Swaps in a minibinder against a bacterial protein-tyrosine-phosphatase

The target, a bacterial protein-tyrosine-phosphatase, has the sequence MTKVLFVCMGNICRSPMAEGMFRKAIRDAGLDRHVEADSAGTHAYHVGSPPDPRAQQAISRRGADISQLRGRKVADEDFEHFDYILAMDGDNYSKLIQRAPAHHHGKIRRLLSFSRKYPNLDVVDPYYGGARGFEENLDMIEDAVQGLIRDISGDNQVKMRSGR

The starting binder has the sequence MSKEDEKMIKKLEKIAEKIEDEMRKLESIGMKVEEIVDIAKEDGSEKSKEVIKLLEKILKGISKRFYSAMMMQLFVDQAIEILEQ

Here is the predicted structure of the unmutated complex.
């Protein structure tokens, strides 16, 4: 079981959208029995909150439903539990590195590092960019999620062979 | 699109800016409250645990207000969309 955690600041917009797109993509790829997904925030002030309704609307147009997700803060246990810990932006990445034990730093990467189209960008906070900000973020997330699946699929093939 | 529609859209955009300012203030307060929670957790005393319970109630209040602001922004977006038809 490969375990993936998506992280932004509040866990009510960007990281729920990334989790939703990823869950849809792993189901479409037939990997949903081998991959677990979750999301969390670097800060706690949105704990328990549903996702931004604009994010929910935008992602539903792409065939995913995040309405049941609730905000939570990254826990110390997450660094041991997850195989991939994927930051939406550079600030999220820096906060994760500051908290994580050094031996877990290799799990922590920027989500868009998996993107072929947008490898040097961040998934920026869409609160202040109107409806276009949500759609643009989903375009970037969608591309990065495909690259992530390719990376996981290589790992799963090695695992399956070695698990004999 | 009419002159009246354009006038309403401009006013809605100004309303959205005011809502955005509120959201920024709420985030700032939330971050400051969370800093206190972190200090109290490091302390670990019984008094600190009681303070954390109150601070968590403040964070819930902030979260509810922030969510309401997000809903208002959705309604503004929808109103503008209708006017642009």
């Amino acid at each position: 079981m490969t375990k993936v955690l998506f992280v932004c600041m509040g866990n009510i917009c960007r990281s729920p959208m990334a989790e939703g797109m990823f869950r849809k993509a792993i189901r479409d790829a037939g990997l949903d029995r081998h991959v677990e997904a979750d999301s969390a925030g670097t800060h706690a002030y949105h704990v328990g909150s549903p996702p931004d309704p604009r994010a929910q609307q935008a992602i539903s147009r792409r065939g995913a439903d995040i309405s049941q997700l609730r905000g939570r803060k990254v826990a110390d246990e997450d660094f041991e539990h997850f195989d991939y810990i994927l930051a939406m932006d550079g600030d999220n990445y820096s906060k994760l590195i500051q908290r994580a034990p050094a031996h877990h730093h290799g799990k922590i990467r920027r989500l868009l590092s998996f993107s072929r189209k947008y490898p040097n960008l961040d998934v920026v906070d869409p609160y202040y960019g109107g409806a276009r900000g949500f759609e643009e973020n989903l375009d970037m997330i969608e591309d990065a999620v495909q690259g992530l699946i390719r990376d996981i699929s290589g790992d799963n093939q090695v695992k399956m062979r070695s698990g004999r | 699109m009419s002159k009246e529609d354009e006038k309403m859209i401009k006013k809605l955009e100004k309303i959205a800016e005011k809502i955005e300012d509120e959201m920024r203030k709420l985030e700032s307060i939330g971050m400051k409250v969370e800093e206190i929670v972190d200090i109290a957790k490091e302390d670990g005393s019984e008094k600190s645990k009681e303070v954390i319970k109150l601070l968590e109630k403040i964070l819930k209040g902030i979260s509810k207000r922030f969510y309401s602001a997000m809903m208002m922004q959705l309604f503004v977006d929808q109103a503008i969309e209708i006017l642009e038809q």

All structures and binding effects described here are model predictions, not experimental findings.

The first mutant combines Glu27Trp and Glu34Leu in the binder's first helix. Glu27 lies against target Tyr45 and hydrogen-bonds to Tyr128, while Glu34 touches target His43, hydrogen-bonds to the Ala44 backbone and forms a salt bridge with Lys73. The swaps leave the predicted hold far looser than that of the starting design, the initial baseline. No reliable placement emerges, so any cost of losing these polar bonds can only be inferred.

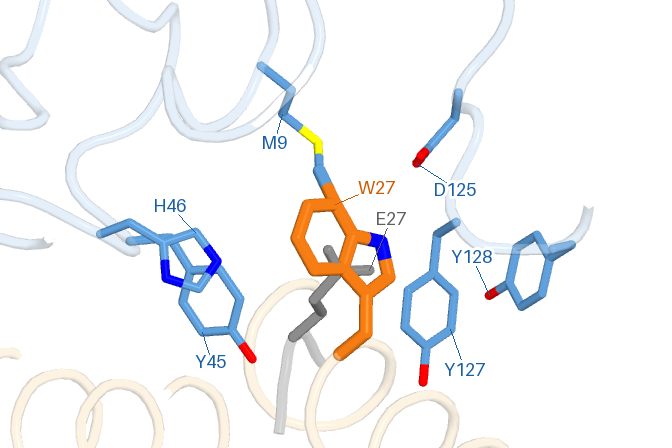
Glu27Trp near target Tyr45 and Tyr128, with the old side chain gray, the new one orange and target residues blue. Throughout, dashed lines are the polar contacts of just the one model drawn; the text goes by what most predictions agree on, which may be fewer bonds.

Met23Ser alters a first-helix contact with target Tyr127, and Glu34Gln neutralizes the partner of target Lys73. Binding is examined for this mutant, and the computed result is a loss relative to the baseline. Ser23 hydrogen-bonds to Tyr127, but Gln34 only grazes target Ala44. The lost salt bridge and backbone bond may outweigh the new bond.

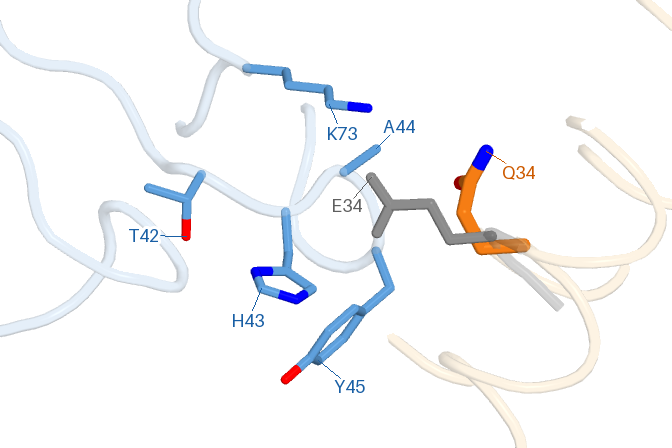
Glu34Gln beside target His43, Ala44 and Lys73.

Glu34Asp shortens the same acid, and Gln73His changes a second-helix residue resting on target Arg54. The predicted verdict is reduced binding. Asp34 keeps the salt bridge but loses the bond to the target's Ala44 backbone, and His73 scarcely reaches Arg54. Reach may therefore matter as well as charge at binder position 34.

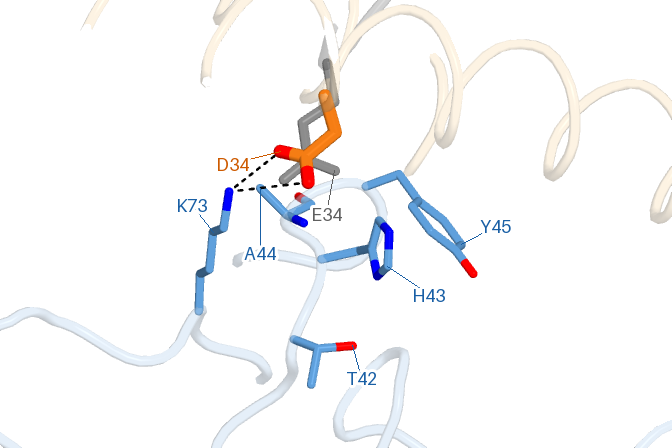
Glu34Asp beside target His43, Ala44 and Lys73.

Glu27Leu and Met31Phe change first-helix residues that both touch target Tyr45. The substitutions reduce predicted affinity. Both new side chains keep Tyr45 and add target Met9, and Phe31 also meets His43. Leucine cannot make the glutamate's hydrogen bond to target Tyr128, which the extra nonpolar contact perhaps fails to repay.

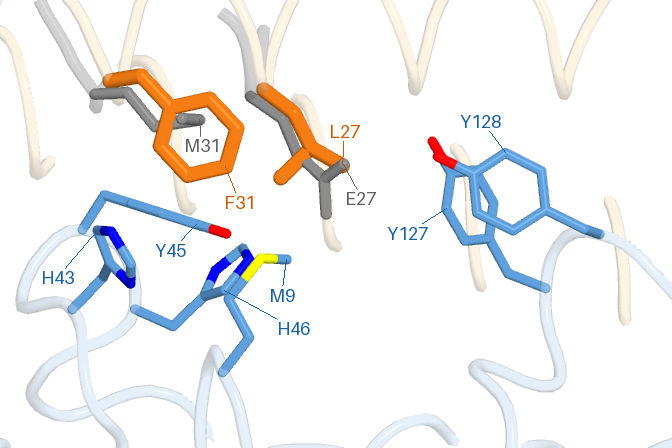
Glu27Leu and Met31Phe near target Met9, His43 and Tyr45.

Glu34Leu removes the acid facing target Lys73, while Leu59Phe enlarges a second-helix contact with target Tyr45. The modelled hold is far looser than the baseline's. Both new residues touch Tyr45, as binder Ile62 and Phe66 now do, but the salt bridge and backbone bond at position 34 disappear. Nonpolar contact seems a poor replacement for them.

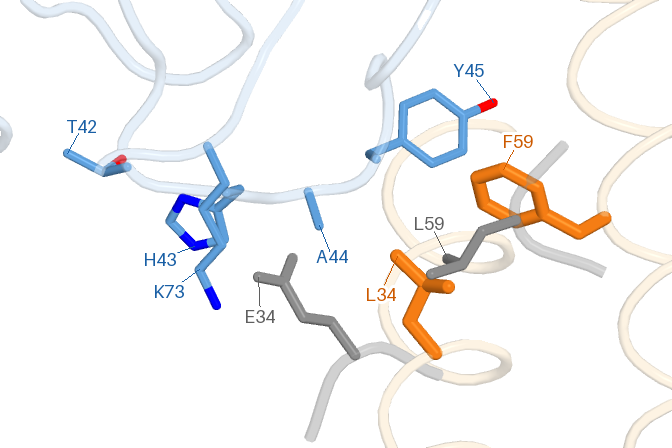
Glu34Leu and Leu59Phe around target Ala44, Tyr45 and Lys73.

Arg24Tyr and Glu27Val replace first-helix residues that both meet target Tyr128. The computed result for binding is a loss against the baseline. Tyr24 stays on that ring, but Val27 touches only target Tyr45, and binder Glu20 loses Tyr128. Giving up the hydrogen bond at position 27 may again be costly.

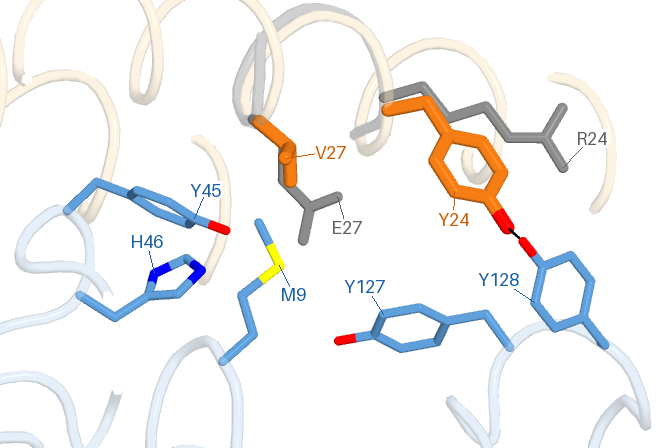
Glu27Val and Arg24Tyr near target Tyr45 and Tyr128.

Glu20Leu changes a first-helix acid lying against target Tyr128, and Met31Leu changes a contact with target Tyr45. The predicted verdict is improved binding, and this mutant becomes the baseline. Leu20 keeps Tyr128, while Leu31 reaches target Met9 and His43 as well as Tyr45. Binder Glu27 now hydrogen-bonds to Tyr45 and sits farther from the like charge of target Asp125. Leucine plausibly suits both largely nonpolar patches, though neither swap can be credited separately.

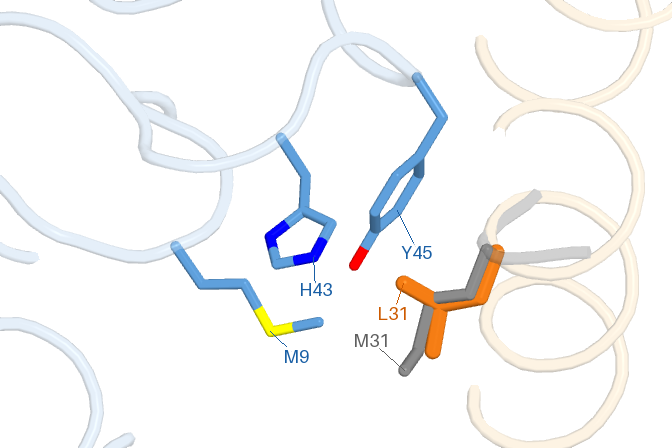
Met31Leu among target Met9, His43 and Tyr45.

Arg24Phe alters a contact with target Tyr128, and Tyr67Glu replaces a second-helix ring lying across target Pro50 and Pro53. The substitutions lower predicted affinity relative to the new baseline. Glu67 hydrogen-bonds to target Ser49 but leaves Pro53, and although Phe24 touches Tyr128, binder Leu20 no longer does. Prolines pair well with aromatic rings, so the tyrosine is probably missed.

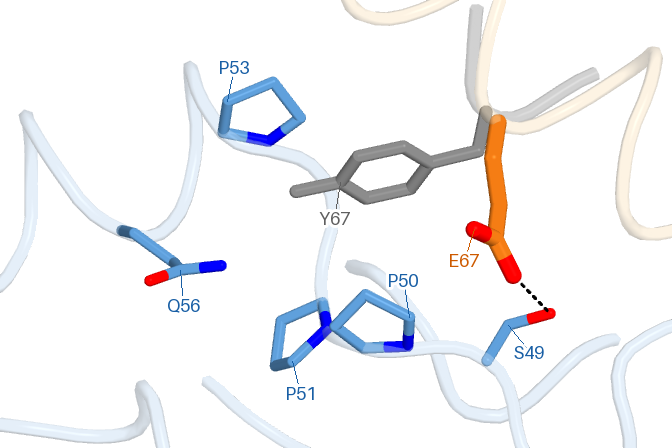
Tyr67Glu near target Ser49, Pro50 and Pro53.

Glu34Gly removes the side chain paired with target Lys73, and Asp38Glu lengthens a first-helix acid that only brushes that lysine. The swaps leave the predicted hold looser than the baseline's. Glu38 takes over the salt bridge, but Gly34 makes no lasting contact. The relocated charge apparently cannot replace the grip on target His43 and Ala44, and glycine may also weaken the helix.

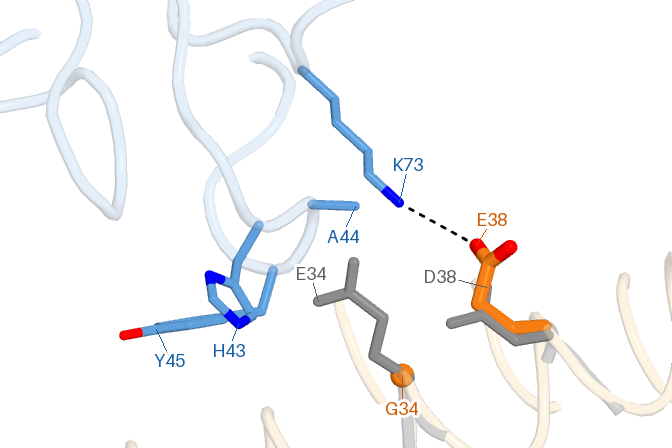
Glu34Gly and Asp38Glu near target Ala44 and Lys73.

Leu20Asp puts a short acid in place of a contact with target Tyr128, while Glu34Ala trims the residue bonded to target Ala44 and Lys73. The computed binding result is a loss against the baseline. Asp20 merely skims target Tyr127, and Ala34 has no persistent partner. Both are probably too short to do their predecessors' work.

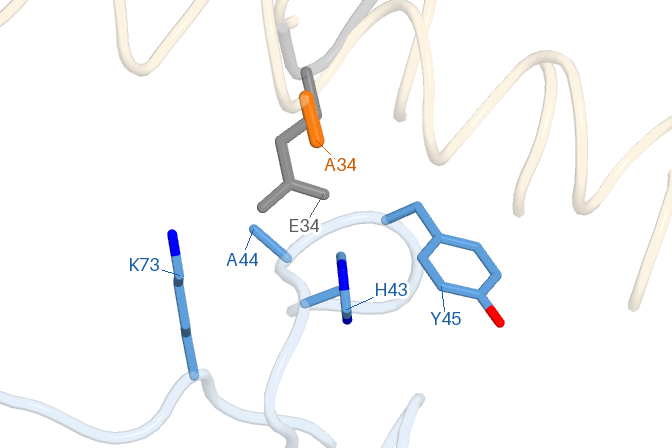
Glu34Ala opposite target His43, Ala44 and Lys73.

Met70Phe and Leu74Phe lie in the second helix, where Met70 touches target Ile12, Asp52 and Pro53, and Leu74 touches Arg54. The predicted verdict is reduced binding. Phe70 adds target His46 and Tyr127, and Phe74 adds Pro53 and Gln57, but binder Phe66 loses target Ile12. The added bulk may displace a useful neighbor.

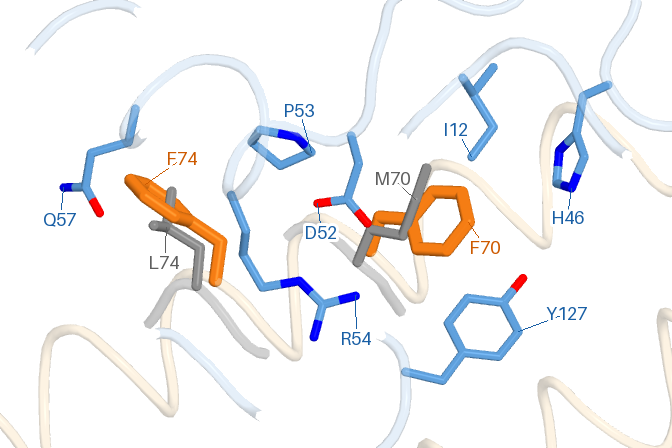
Met70Phe and Leu74Phe near target Ile12, Pro53 and Arg54.

Gln73Asp and Asp77Phe change second-helix residues near target Arg54, which Gln73 touches and Asp77 only grazes. The substitutions sharply reduce predicted affinity. Asp73 forms a salt bridge with Arg54, while Phe77 finds no stable partner. An exposed ring replacing an acid near arginine could be unfavorable, but the contacts do not explain so large a drop.

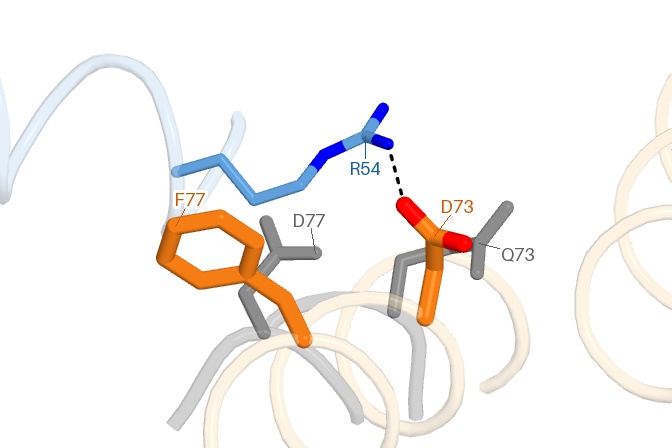
Gln73Asp and Asp77Phe beside target Arg54.

Gln73Asp, at the contact with target Arg54, is next paired with Leu20Glu, which restores the original residue against target Tyr128. The modelled hold is looser than the baseline's. Glu20 still touches Tyr128, and Asp73 again bridges to Arg54. Either swap could be responsible, but the salt bridge is evidently not enough to improve this mutant.

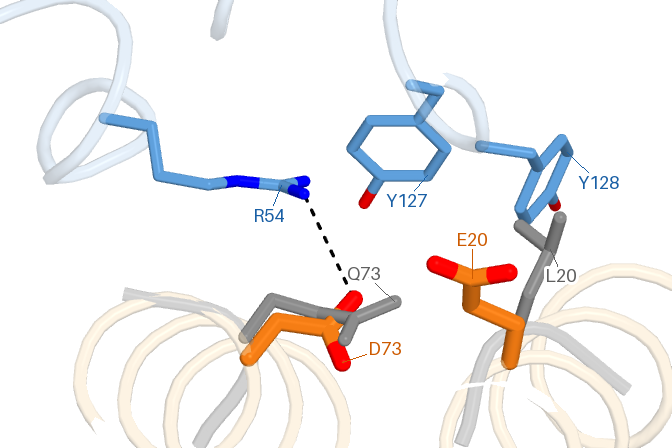
Leu20Glu and Gln73Asp with target Tyr127, Tyr128 and Arg54.

Glu27Leu removes the hydrogen bond to target Tyr45, and Glu34Arg reverses the charge facing target Lys73. The computed binding result is a large loss against the baseline. The binder cannot be placed reliably, so its contacts are unknown. Repulsion between arginine and lysine, on top of lost hydrogen bonds, is a plausible cause.

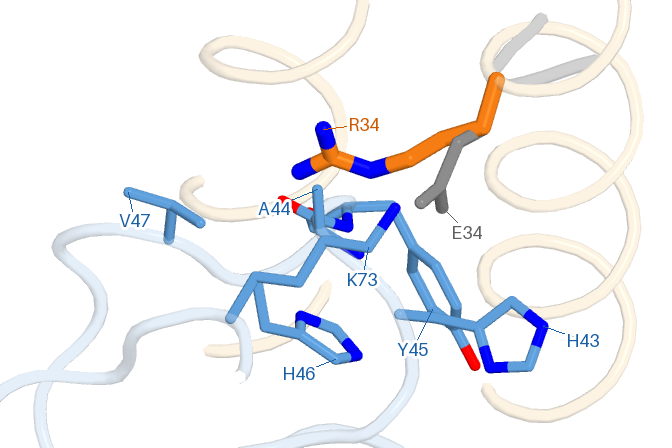
Glu34Arg near target Ala44 and Lys73, with the mutant laid onto the earlier design's pose.

Arg24Leu changes a contact with target Tyr128, and Met70Ala shrinks the residue touching target Ile12, Asp52 and Pro53. The predicted verdict is improved binding, and both swaps enter the baseline. Leu24 keeps Tyr128, and Ala70 touches only Pro53. Binder Ser63 now lies against and hydrogen-bonds to target His46, although Met23 loses target Tyr127 and Glu27 again nears target Asp125. Alanine may let the second helix settle more comfortably, while leucine may suit the tyrosine ring.

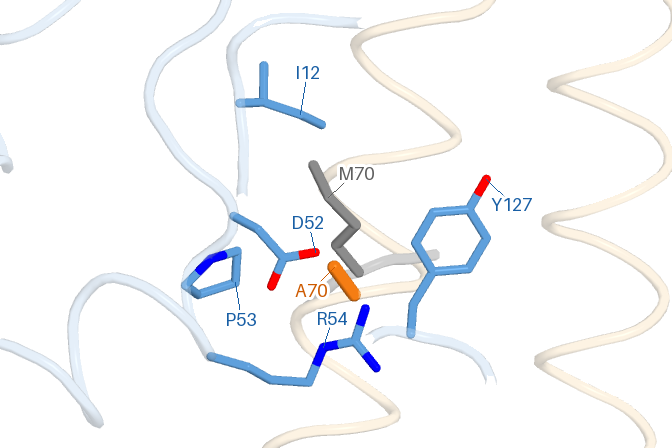
Met70Ala near target Ile12, Asp52 and Pro53.

Glu34Gln is paired with Phe66Leu. Glu34 now bonds to the backbone of target Ala44 and Tyr45 as well as to Lys73, and second-helix Phe66 touches target Ile12, His46 and Tyr127. The substitutions greatly reduce predicted affinity relative to the baseline. Gln34 retains only a touch on Ala44, Leu66 meets only Tyr45, and binder Glu27 loses its hydrogen bond to Tyr45. A polar anchor and an aromatic one appear to be lost together.

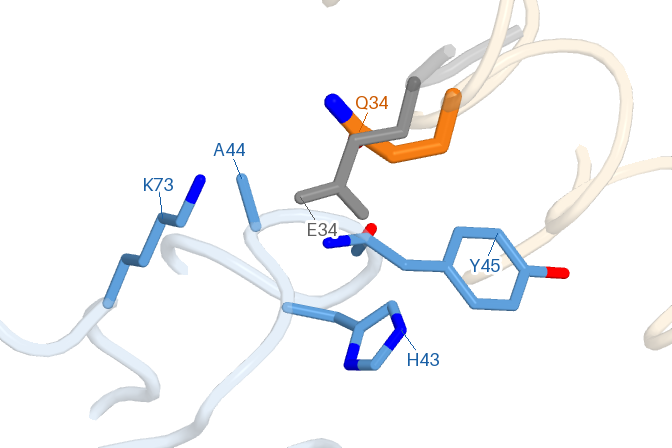
Glu34Gln near target His43, Ala44, Tyr45 and Lys73.

Leu20Tyr enlarges the residue against target Tyr127 and Tyr128, and Ala70Leu enlarges the one against target Pro53. The swaps leave the predicted hold far looser than the baseline's. Tyr20 keeps both rings and Leu70 adds target Asp52 and Tyr127, but binder Leu24 loses Tyr128 and Ser63 no longer rests against target His46. Despite new polar bonds from binder Tyr67 and Asp77, the larger residues probably disturb the fit.

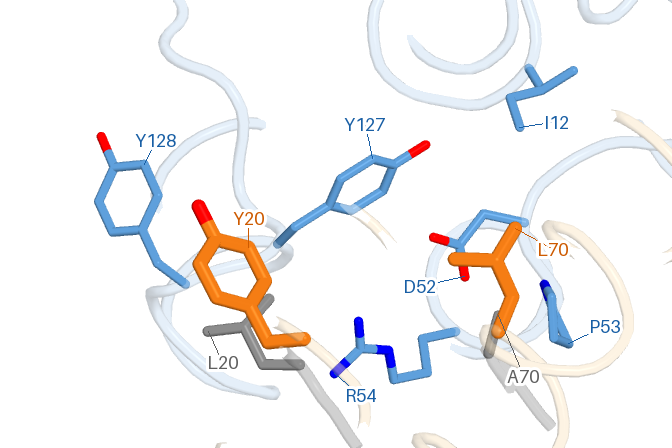
Ala70Leu and Leu20Tyr near target Asp52, Pro53, Tyr127 and Tyr128.

The best design carries Glu20Leu, Arg24Leu, Met31Leu and Met70Ala. It has a confidently modelled interface and is predicted to bind far better than the start. Its sequence is MSKEDEKMIKKLEKIAEKILDEMLKLESIGLKVEEIVDIAKEDGSEKSKEVIKLLEKILKGISKRFYSAAMMQLFVDQAIEILEQ

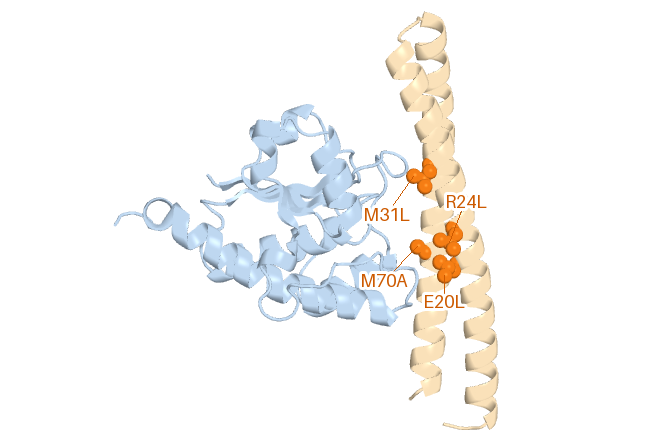
The final complex, with the target pale blue, the binder pale orange and side chains differing from the start as orange spheres.

Because the swaps come in pairs, preferences at single positions remain inferences. On the binder's first helix, the predictions favor leucines at 20 and 24 against target Tyr127 and Tyr128, and at 31 against target Met9, His43 and Tyr45. They favor Glu27, which can hydrogen-bond to a target tyrosine, and most consistently Glu34, whose length and charge serve both the target's Ala44–Tyr45 backbone and Lys73.

On the second helix, the predictions favor Phe66 against target Ile12, His46 and Tyr127, Tyr67 across target Pro50 and Pro53, and a small residue at 70. Binder Leu59 on target Tyr45, Ser63 bonded to His46 and Ser49, Met71 on Pro53, Gln73 and Leu74 on Arg54, and Glu81 paired with Arg61 further support the modelled interface. The predictions disfavor replacing either first-helix anchoring glutamate, adding bulk at 70, or introducing aromatic rings at the interface merely to gain contact, and an extra salt bridge does not guarantee an improvement.